A binder for this site on the acyl carrier protein from Nocardia faces a problem of mixed chemistry. Exposed leucine, isoleucine and phenylalanine side chains lie among serines, a threonine and arginines. Covering the nonpolar surface displaces water from its polar neighbours, which then need other hydrogen-bond or charge partners. All structures and binding outcomes described here were computed, and none was measured.

Target sequence: HPVDPEPTPPGTATPEPLIATIRRIVAATVGIPAESIPPTADFNDLGLSSLLAIELRRALETRLSIAISTAELFRHPTVAALGAALSDRVAAVDSEEAS

Starting minibinder, 85 residues: RRYRINIDAMEFIVELLDDGDPETLEEAMDDVVRADEDADDDDEDDEDAIEEALDRFLNLSFRHFAKSGDVSDEELDRAFDAIIA

The two are predicted to dock like this:
């Protein structure tokens, strides 16, 4: 009975980077695979409608515990731009909770 | 049903975003109301029609918002959240 050891990655609880979190939630909202979303792709080109933008905002607010507006998704319409716009707010919330 | 439409909230957003040219926004609202009233709960094509009408209304609302300058991001989002629960 040959035993083929499966490669099992060690269980590591590493915090997800903000960019990866945003990309995953955008993917779920528009219904496409996360690997299909370059950080520089415009949300409109990915199929983010006005209705889906409201849903995306809600999901991001819930996941990140910060206030986000639907309008700012269109002002920062890529995963990279939105991540940059939200970065200081997310960092501020994380610091507050650690206190 | 995918969305429960709050008609009173839609009327509120029409009034909130009235910039003196409300006819297209009111027409888009009427289309949502008609699609919702005509829908059969078991028919996915009817649900798609509601979603399309609702998206047109929200897109027009956003365009009026962008031109207006009188409505804050927060006010708009409260109104949008009231329409779709």
């Amino acid at each position: 009975h040959p035993v083929d050891p499966e490669p099992t990655p060690p269980g590591t609880a590493t915090p997800e980077p903000l960019i990866a979190t945003i990309r995953r939630i955008v993917a779920a909202t528009v219904g496409i695979p996360a690997e299909s979303i370059p950080p520089t792709a415009d949300f409109n080109d990915l199929g983010l409608s006005s209705l889906l933008a409201i849903e995306l905002r809600r999901a991001l607010e819930t996941r990140l515990s910060i206030a986000i507006s639907t309008a700012e998704l269109f002002r920062h319409p890529t995963v990279a731009a939105l991540g940059a716009a939200l970065s200081d707010r997310v960092a501020a919330v994380d610091s507050e909770e650690a206190s | 049903r995918r969305y429960r439409i709050n008609i009173d909230a839609m009327e509120f957003i029409v009034e909130l975003l009235d910039d003196g040219d409300p006819e297209t926004l009111e027409e888009a609202m009427d289309d949502v109301v008609r699609a919702d009233e005509d829908a059969d709960d078991d028919d996915e094509d009817d649900e798609d029609a509601i979603e399309e009408a609702l998206d047109r209304f929200l897109n027009l609302s956003f365009r009026h918002f962008a031109k207006s300058g009188d409505v804050s991001d927060e006010e708009l989002d409260r109104a949008f959240d009231a329409i779709i629960a």

The starting design met the target mainly through its third and fourth helices. Each step edited the running best, initially this design, and was compared with it. All edits refer to binder residues.

## Step 1: Glu11Ala/Phe80Leu

Glu11, in helix 1, had no lasting contact with the target, while Phe80, in helix 4, rested on target Ile54. The variant scored above the starting design and became the running best. Leu80 kept the Ile54 contact, Ala11 stayed off the interface, and binder Phe62 exchanged target Ala71 for Ser50. A smaller aliphatic side chain may have fitted better against Ile54, although helix-favoring Ala11 could also have contributed.

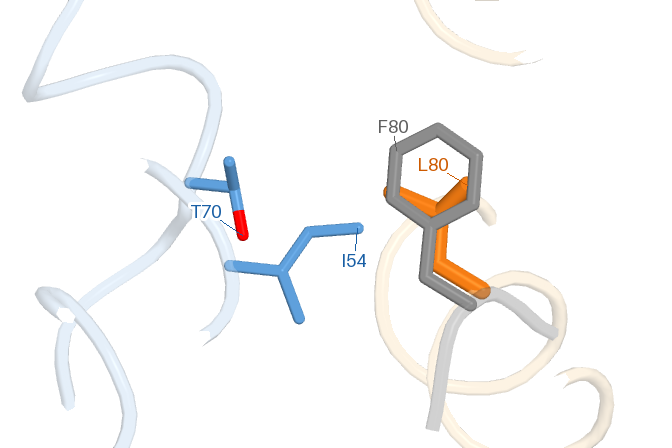
Phe80Leu is shown near target Ile54 and Thr70, with the old side chain gray, the new one orange and target residues blue. Only one of the repeated predictions is pictured each time, with dashes for its possible hydrogen bonds; the description keeps to bonds found in a majority of the models.

## Step 2: Leu58Met/Phe62Tyr

Both positions lay in helix 3, where Leu58 covered target Ser50, Leu51 and Ile54, and Phe62 touched target Ser50, Thr70 and Phe74. This pair scored far below the running best and was discarded. Met58 retained the leucine's partners, whereas Tyr62 lay against target Ala71 and Phe74. Binder Asp55 lost its hydrogen bond to the target Leu51 backbone but gained one to Ser50, and binder Leu80 left target Ile54. The added hydroxyl or the longer methionine may have shifted the helices out of their fit.

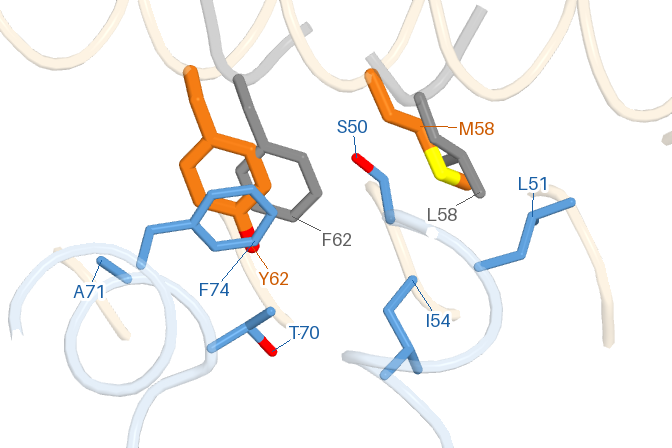
Leu58Met/Phe62Tyr is shown with target Ser50, Leu51, Ile54, Thr70, Ala71 and Phe74.

## Step 3: Phe62Ser/Asp81Tyr

Phe62 lay against target Ser50, Thr70 and Phe74, and Asp81, in helix 4, formed salt bridges with target Arg57 and Arg58. The resulting design scored far below the running best and was dropped. It could not be placed reliably on the target, so no new contacts could be assigned. Removing a large nonpolar side chain and the arginines' charge partner together probably weakened the predicted interface in separate places.

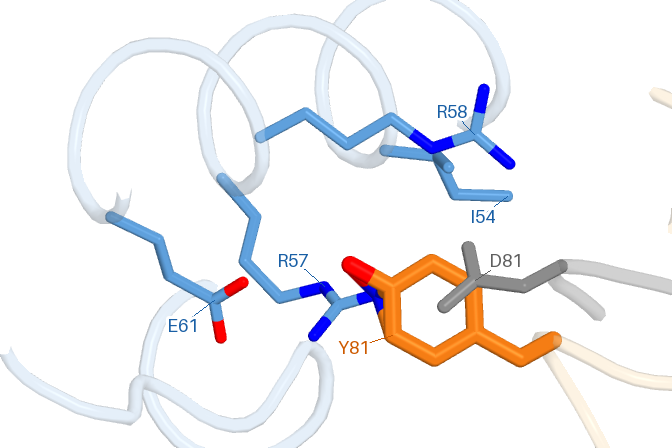
Asp81Tyr is shown with target Ile54, Arg57, Arg58 and Glu61.

## Step 4: Leu58Trp/Ile84Glu

Leu58 sat on target Ser50, Leu51 and Ile54, while Ile84, in the C-terminal loop, only grazed target Leu51, Ile54 and Arg58. With these edits the binder scored far below the running best, which was retained. The model gave no dependable binding orientation. Tryptophan may have been too bulky for the leucine's space, and glutamate may have brought charge too near a nonpolar patch.

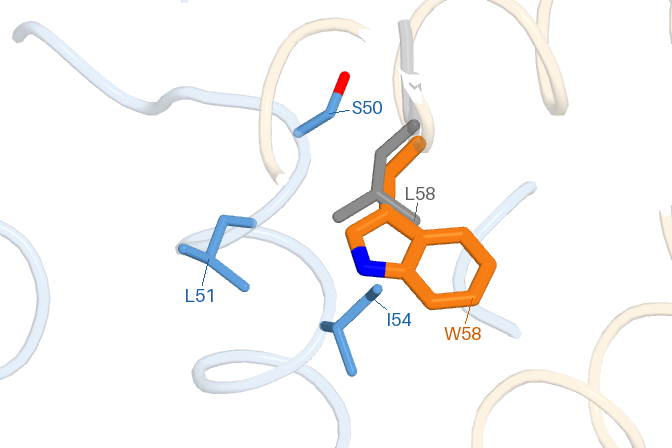
Leu58Trp is shown near target Ser50, Leu51 and Ile54, with the variant laid onto the earlier design's pose.

## Step 5: Asp77Glu/Leu80Phe

In helix 4, Asp77 paired with target Arg57, touched Ser69 and hydrogen-bonded to Thr70, including its backbone. Leu80 contacted target Ile54. The combination scored far below the running best and was not kept. Glu77 preserved the salt bridge and hydrogen bonds, and Phe80 still met Ile54, but binder Asp73 lost its hold on target Ser69 and Arg75. The larger side chains may have lifted that part of the helix away.

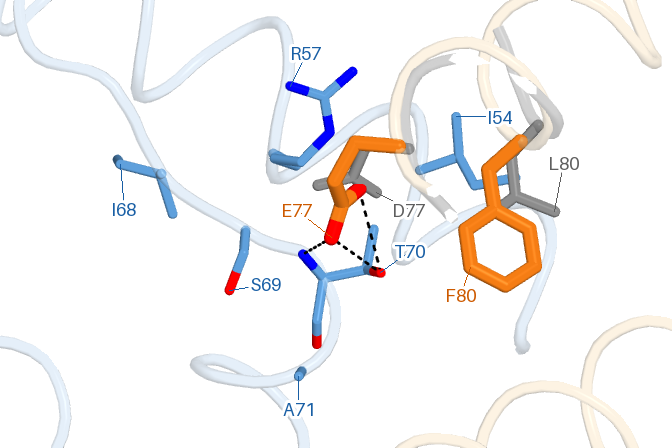
Asp77Glu/Leu80Phe is shown with target Ile54, Arg57, Ile68, Ser69, Thr70 and Ala71.

## Step 6: Glu37Arg/Asn59Asp

Glu37, in helix 2, was outside the interface, and Asn59, in helix 3, hydrogen-bonded to target Ser50. The edited binder scored above the running best and replaced it. Arg37 made no persistent target contact, and Asp59 merely brushed Ser50. The contacts did not explain the gain, though they suggested that the asparagine's hydrogen bond was dispensable.

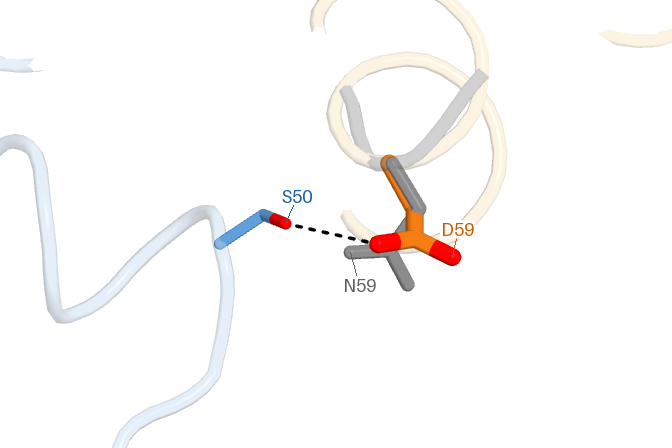
Asn59Asp is shown beside target Ser50.

## Step 7: Ile13Leu/Phe62Met

Ile13, in helix 1, had no regular target partner, whereas Phe62 now touched target Ser50, Ile54, Thr70 and Phe74. This design scored above the running best, and both edits were carried forward. Leu13 remained off the interface, and Met62 settled on target Ala71 and Phe74. New contacts joined binder Tyr3 to target Glu55, binder Asp55 to target Leu51, and binder Leu80 to target Thr70. Flexible, nonpolar methionine may have let its neighbours seat better than a rigid ring did, but its effect was not separated from that of Leu13.

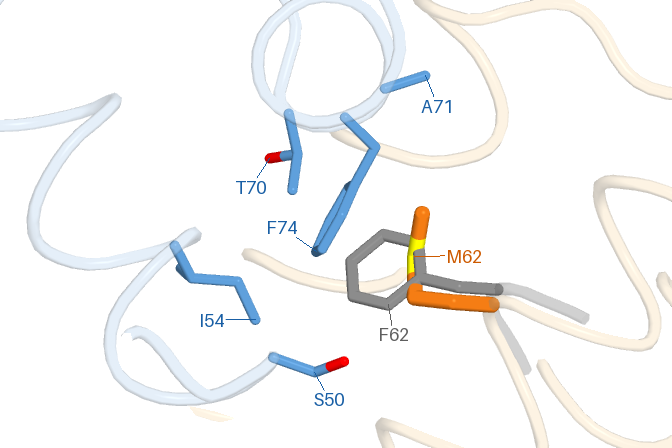
Phe62Met is shown with target Ser50, Ile54, Thr70, Ala71 and Phe74.

## Step 8: Phe12Glu/Phe65His

Phe12, in helix 1, did not steadily engage the target, and Phe65, in helix 3, leaned on target Ala71. The variant scored level with the running best and was not adopted. Glu12 found no partner, His65 only skimmed Ala71, and target Thr70 was contacted by binder Met62 instead of Leu80. Close packing at position 65 apparently contributed little.

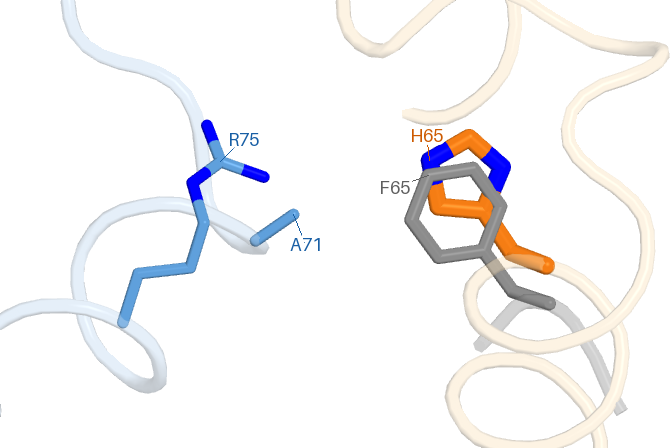
Phe65His is shown with target Ala71 and Arg75.

## Step 9: Phe12Glu/Glu47Gln

Neither Phe12 nor Glu47, in helix 3, held a stable target contact. Editing them left the binder scoring about the same as the running best, which stood. The replacements also stayed clear of the target, the likely reason that these charge changes mattered so little.

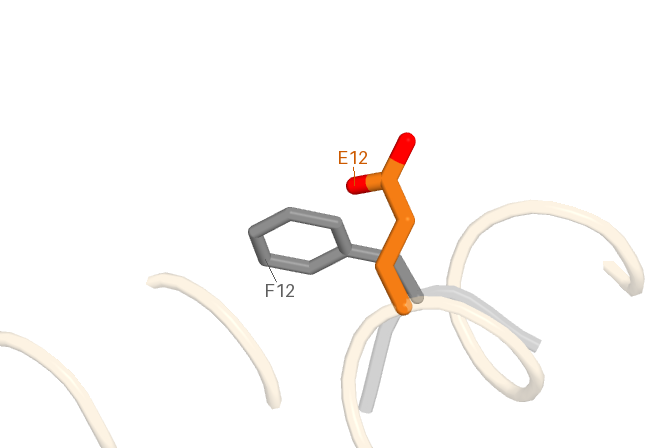
Phe12Glu is shown with no target residue close enough to be drawn.

## Step 10: Met10Leu/Glu51Arg

Met10, in helix 1, lay off the interface, while binder Glu51, in helix 3, rested against target Leu51. The pair scored below the running best and was set aside. Leu10 gained no target contact, Arg51 scarcely reached target Leu51, and binder Asp55 stopped packing against that leucine. Poorer coverage of it was a plausible cause, although an effect of Leu10 on the fold remained possible.

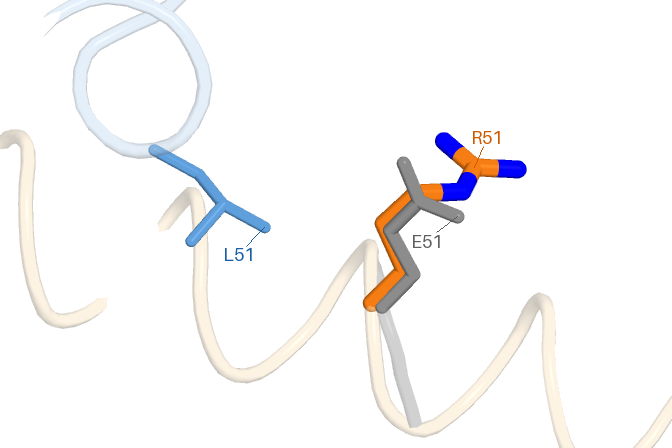
Glu51Arg is shown beside target Leu51.

## Step 11: Phe65Leu/Asp73Ile

Phe65 touched target Ala71. Asp73, in helix 4, hydrogen-bonded to target Ser69 and formed a salt bridge with target Arg75. This variant scored far below the running best and went no further. Leu65 lost steady contact, Ile73 only grazed target Ser69 and Ala71, and the salt bridge between binder Asp77 and target Arg57 disappeared. Since loosening position 65 had been tolerated in step 8, loss of the carboxylate was the likelier cause.

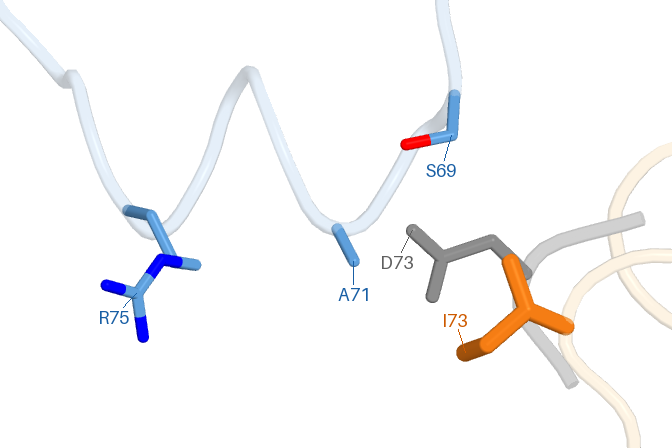
Asp73Ile is shown with target Ser69, Ala71 and Arg75.

## Step 12: Leu58Ile/Ala66Met

Leu58 covered target Leu51 and Ile54, and Ala66, also in helix 3, had no consistent target contact. The design scored on a par with the running best, which remained in place. Ile58 kept both partners and added target Ser50, while Met66 lightly touched target Ala71, Phe74 and Arg75. Isoleucine probably preserved the fit because it matches leucine in size and hydrophobicity.

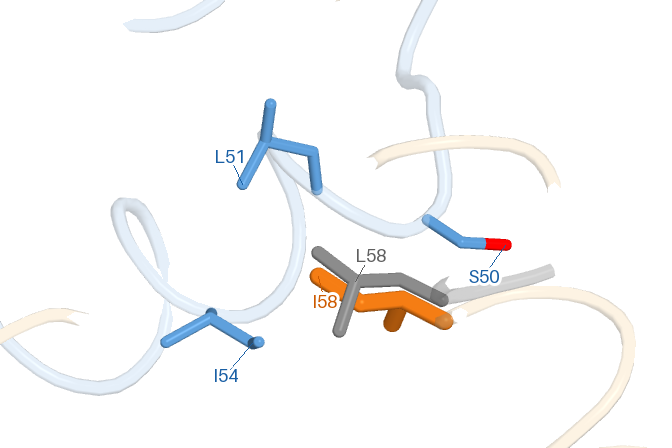
Leu58Ile is shown with target Ser50, Leu51 and Ile54.

## Step 13: Phe65His/Ala66Met

Of these neighbours, only Phe65 had a steady partner, target Ala71. Together the edits scored neither clearly above nor below the running best and were not retained. His65 brushed target Ala71 and Arg75, and Met66 took over the packing on Ala71. This edge of the interface seemed indifferent to which side chain covered it.

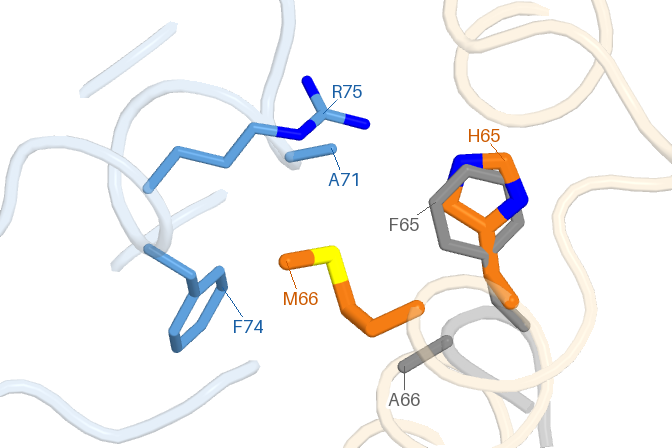
Phe65His/Ala66Met is shown with target Ala71, Phe74 and Arg75.

## Step 14: Glu52Arg/Ala66Met

Glu52 and Ala66, both in helix 3, lacked lasting target contacts. Again the variant scored about even with the running best, which was kept. Arg52 stayed off the interface, and Met66 made only glancing contact with target Phe74 and Arg75, probably burying too little surface to matter.

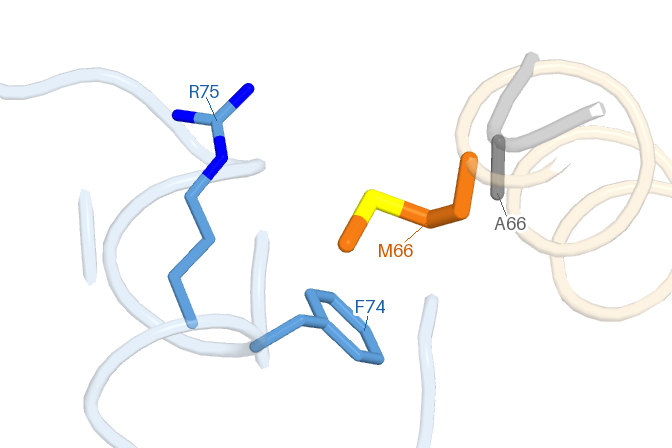
Ala66Met is shown with target Phe74 and Arg75.

## Step 15: Leu54Lys/Leu58Ala

Binder Leu54 and Leu58, a turn apart in helix 3, both contacted target Leu51, and Leu58 also covered target Ile54. Their replacement scored far below the running best and was discarded. Lys54 still touched target Leu51, but Ala58 reached only target Ser50. Binder Tyr3 lost target Leu51 and Glu55, and binder Asp77 lost its salt bridge to target Arg57. Stripping nonpolar cover while placing a charge nearby probably destabilized the modelled interface.

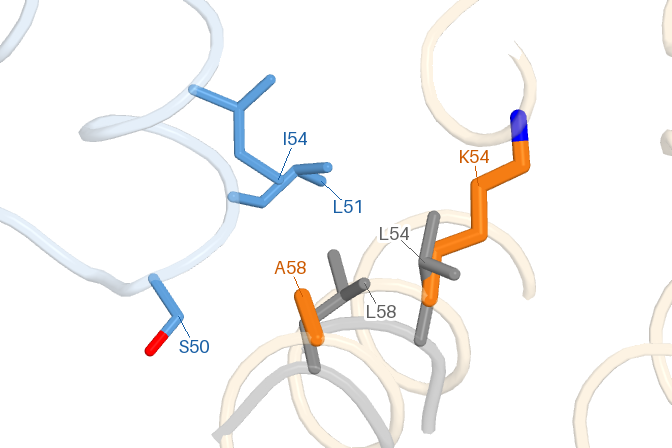
Leu54Lys/Leu58Ala is shown with target Ser50, Leu51 and Ile54.

## Step 16: Glu51Phe/Asp73Ser

Binder Glu51 lay against target Leu51, and Asp73 engaged target Ser69 and Arg75. The variant scored far below the running best and was not carried forward. Phe51 packed on target Leu51 and Leu52, but Ser73 made only faint contact with target Ser69 and Ala71. As in step 11, the missing carboxylate was the probable cause, since even a polar serine kept neither the hydrogen bond nor the salt bridge.

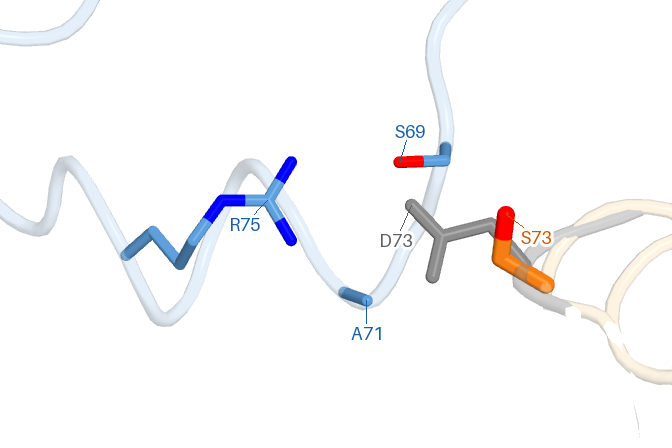
Asp73Ser is shown with target Ser69, Ala71 and Arg75.

## The resulting design

The overall best was the design from step 7, carrying Glu11Ala/Ile13Leu/Glu37Arg/Asn59Asp/Phe62Met/Phe80Leu. It scored far above the starting design, and its interface was predicted with confidence.

Final sequence: RRYRINIDAMAFLVELLDDGDPETLEEAMDDVVRADRDADDDDEDDEDAIEEALDRFLDLSMRHFAKSGDVSDEELDRALDAIIA

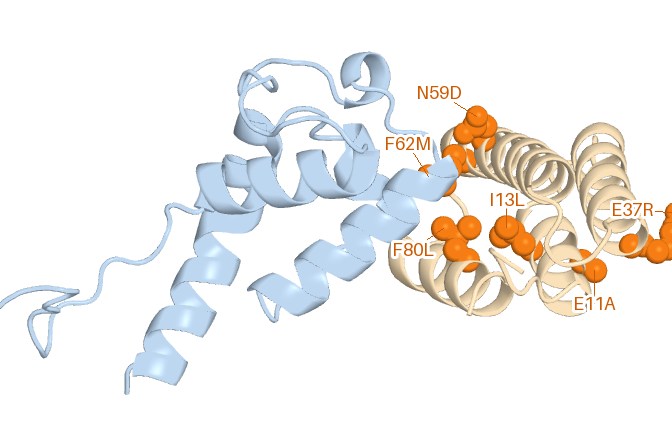
The final complex is shown with the target pale blue, the binder pale orange and side chains that differ from the start as orange spheres.

Because edits came in pairs, the preferences at single positions remained inferences. The predictions favored medium-sized nonpolar side chains at the centre: binder Leu54 on target Leu51, leucine or isoleucine at binder position 58 over target Leu51 and Ile54, binder Met62 on target Ala71 and Phe74, and binder Leu80 on target Ile54 and Thr70. Binder Tyr3 and Glu51 completed the cover of target Leu51.

Around this core, the predictions favored keeping the aspartates. Binder Asp55, never edited, hydrogen-bonded to target Ser49 and the backbone of Ser50 and Leu51. Binder Asp73 engaged target Ser69 and Arg75, binder Asp77 met target Arg57 and Thr70, and binder Asp81 paired with target Arg57 and Arg58. Binder positions 65 and 66 tolerated histidine and methionine, respectively, without benefit. The predictions disfavored variants that removed or lengthened the helix 4 carboxylates, enlarged the central side chains, or made them very small or charged.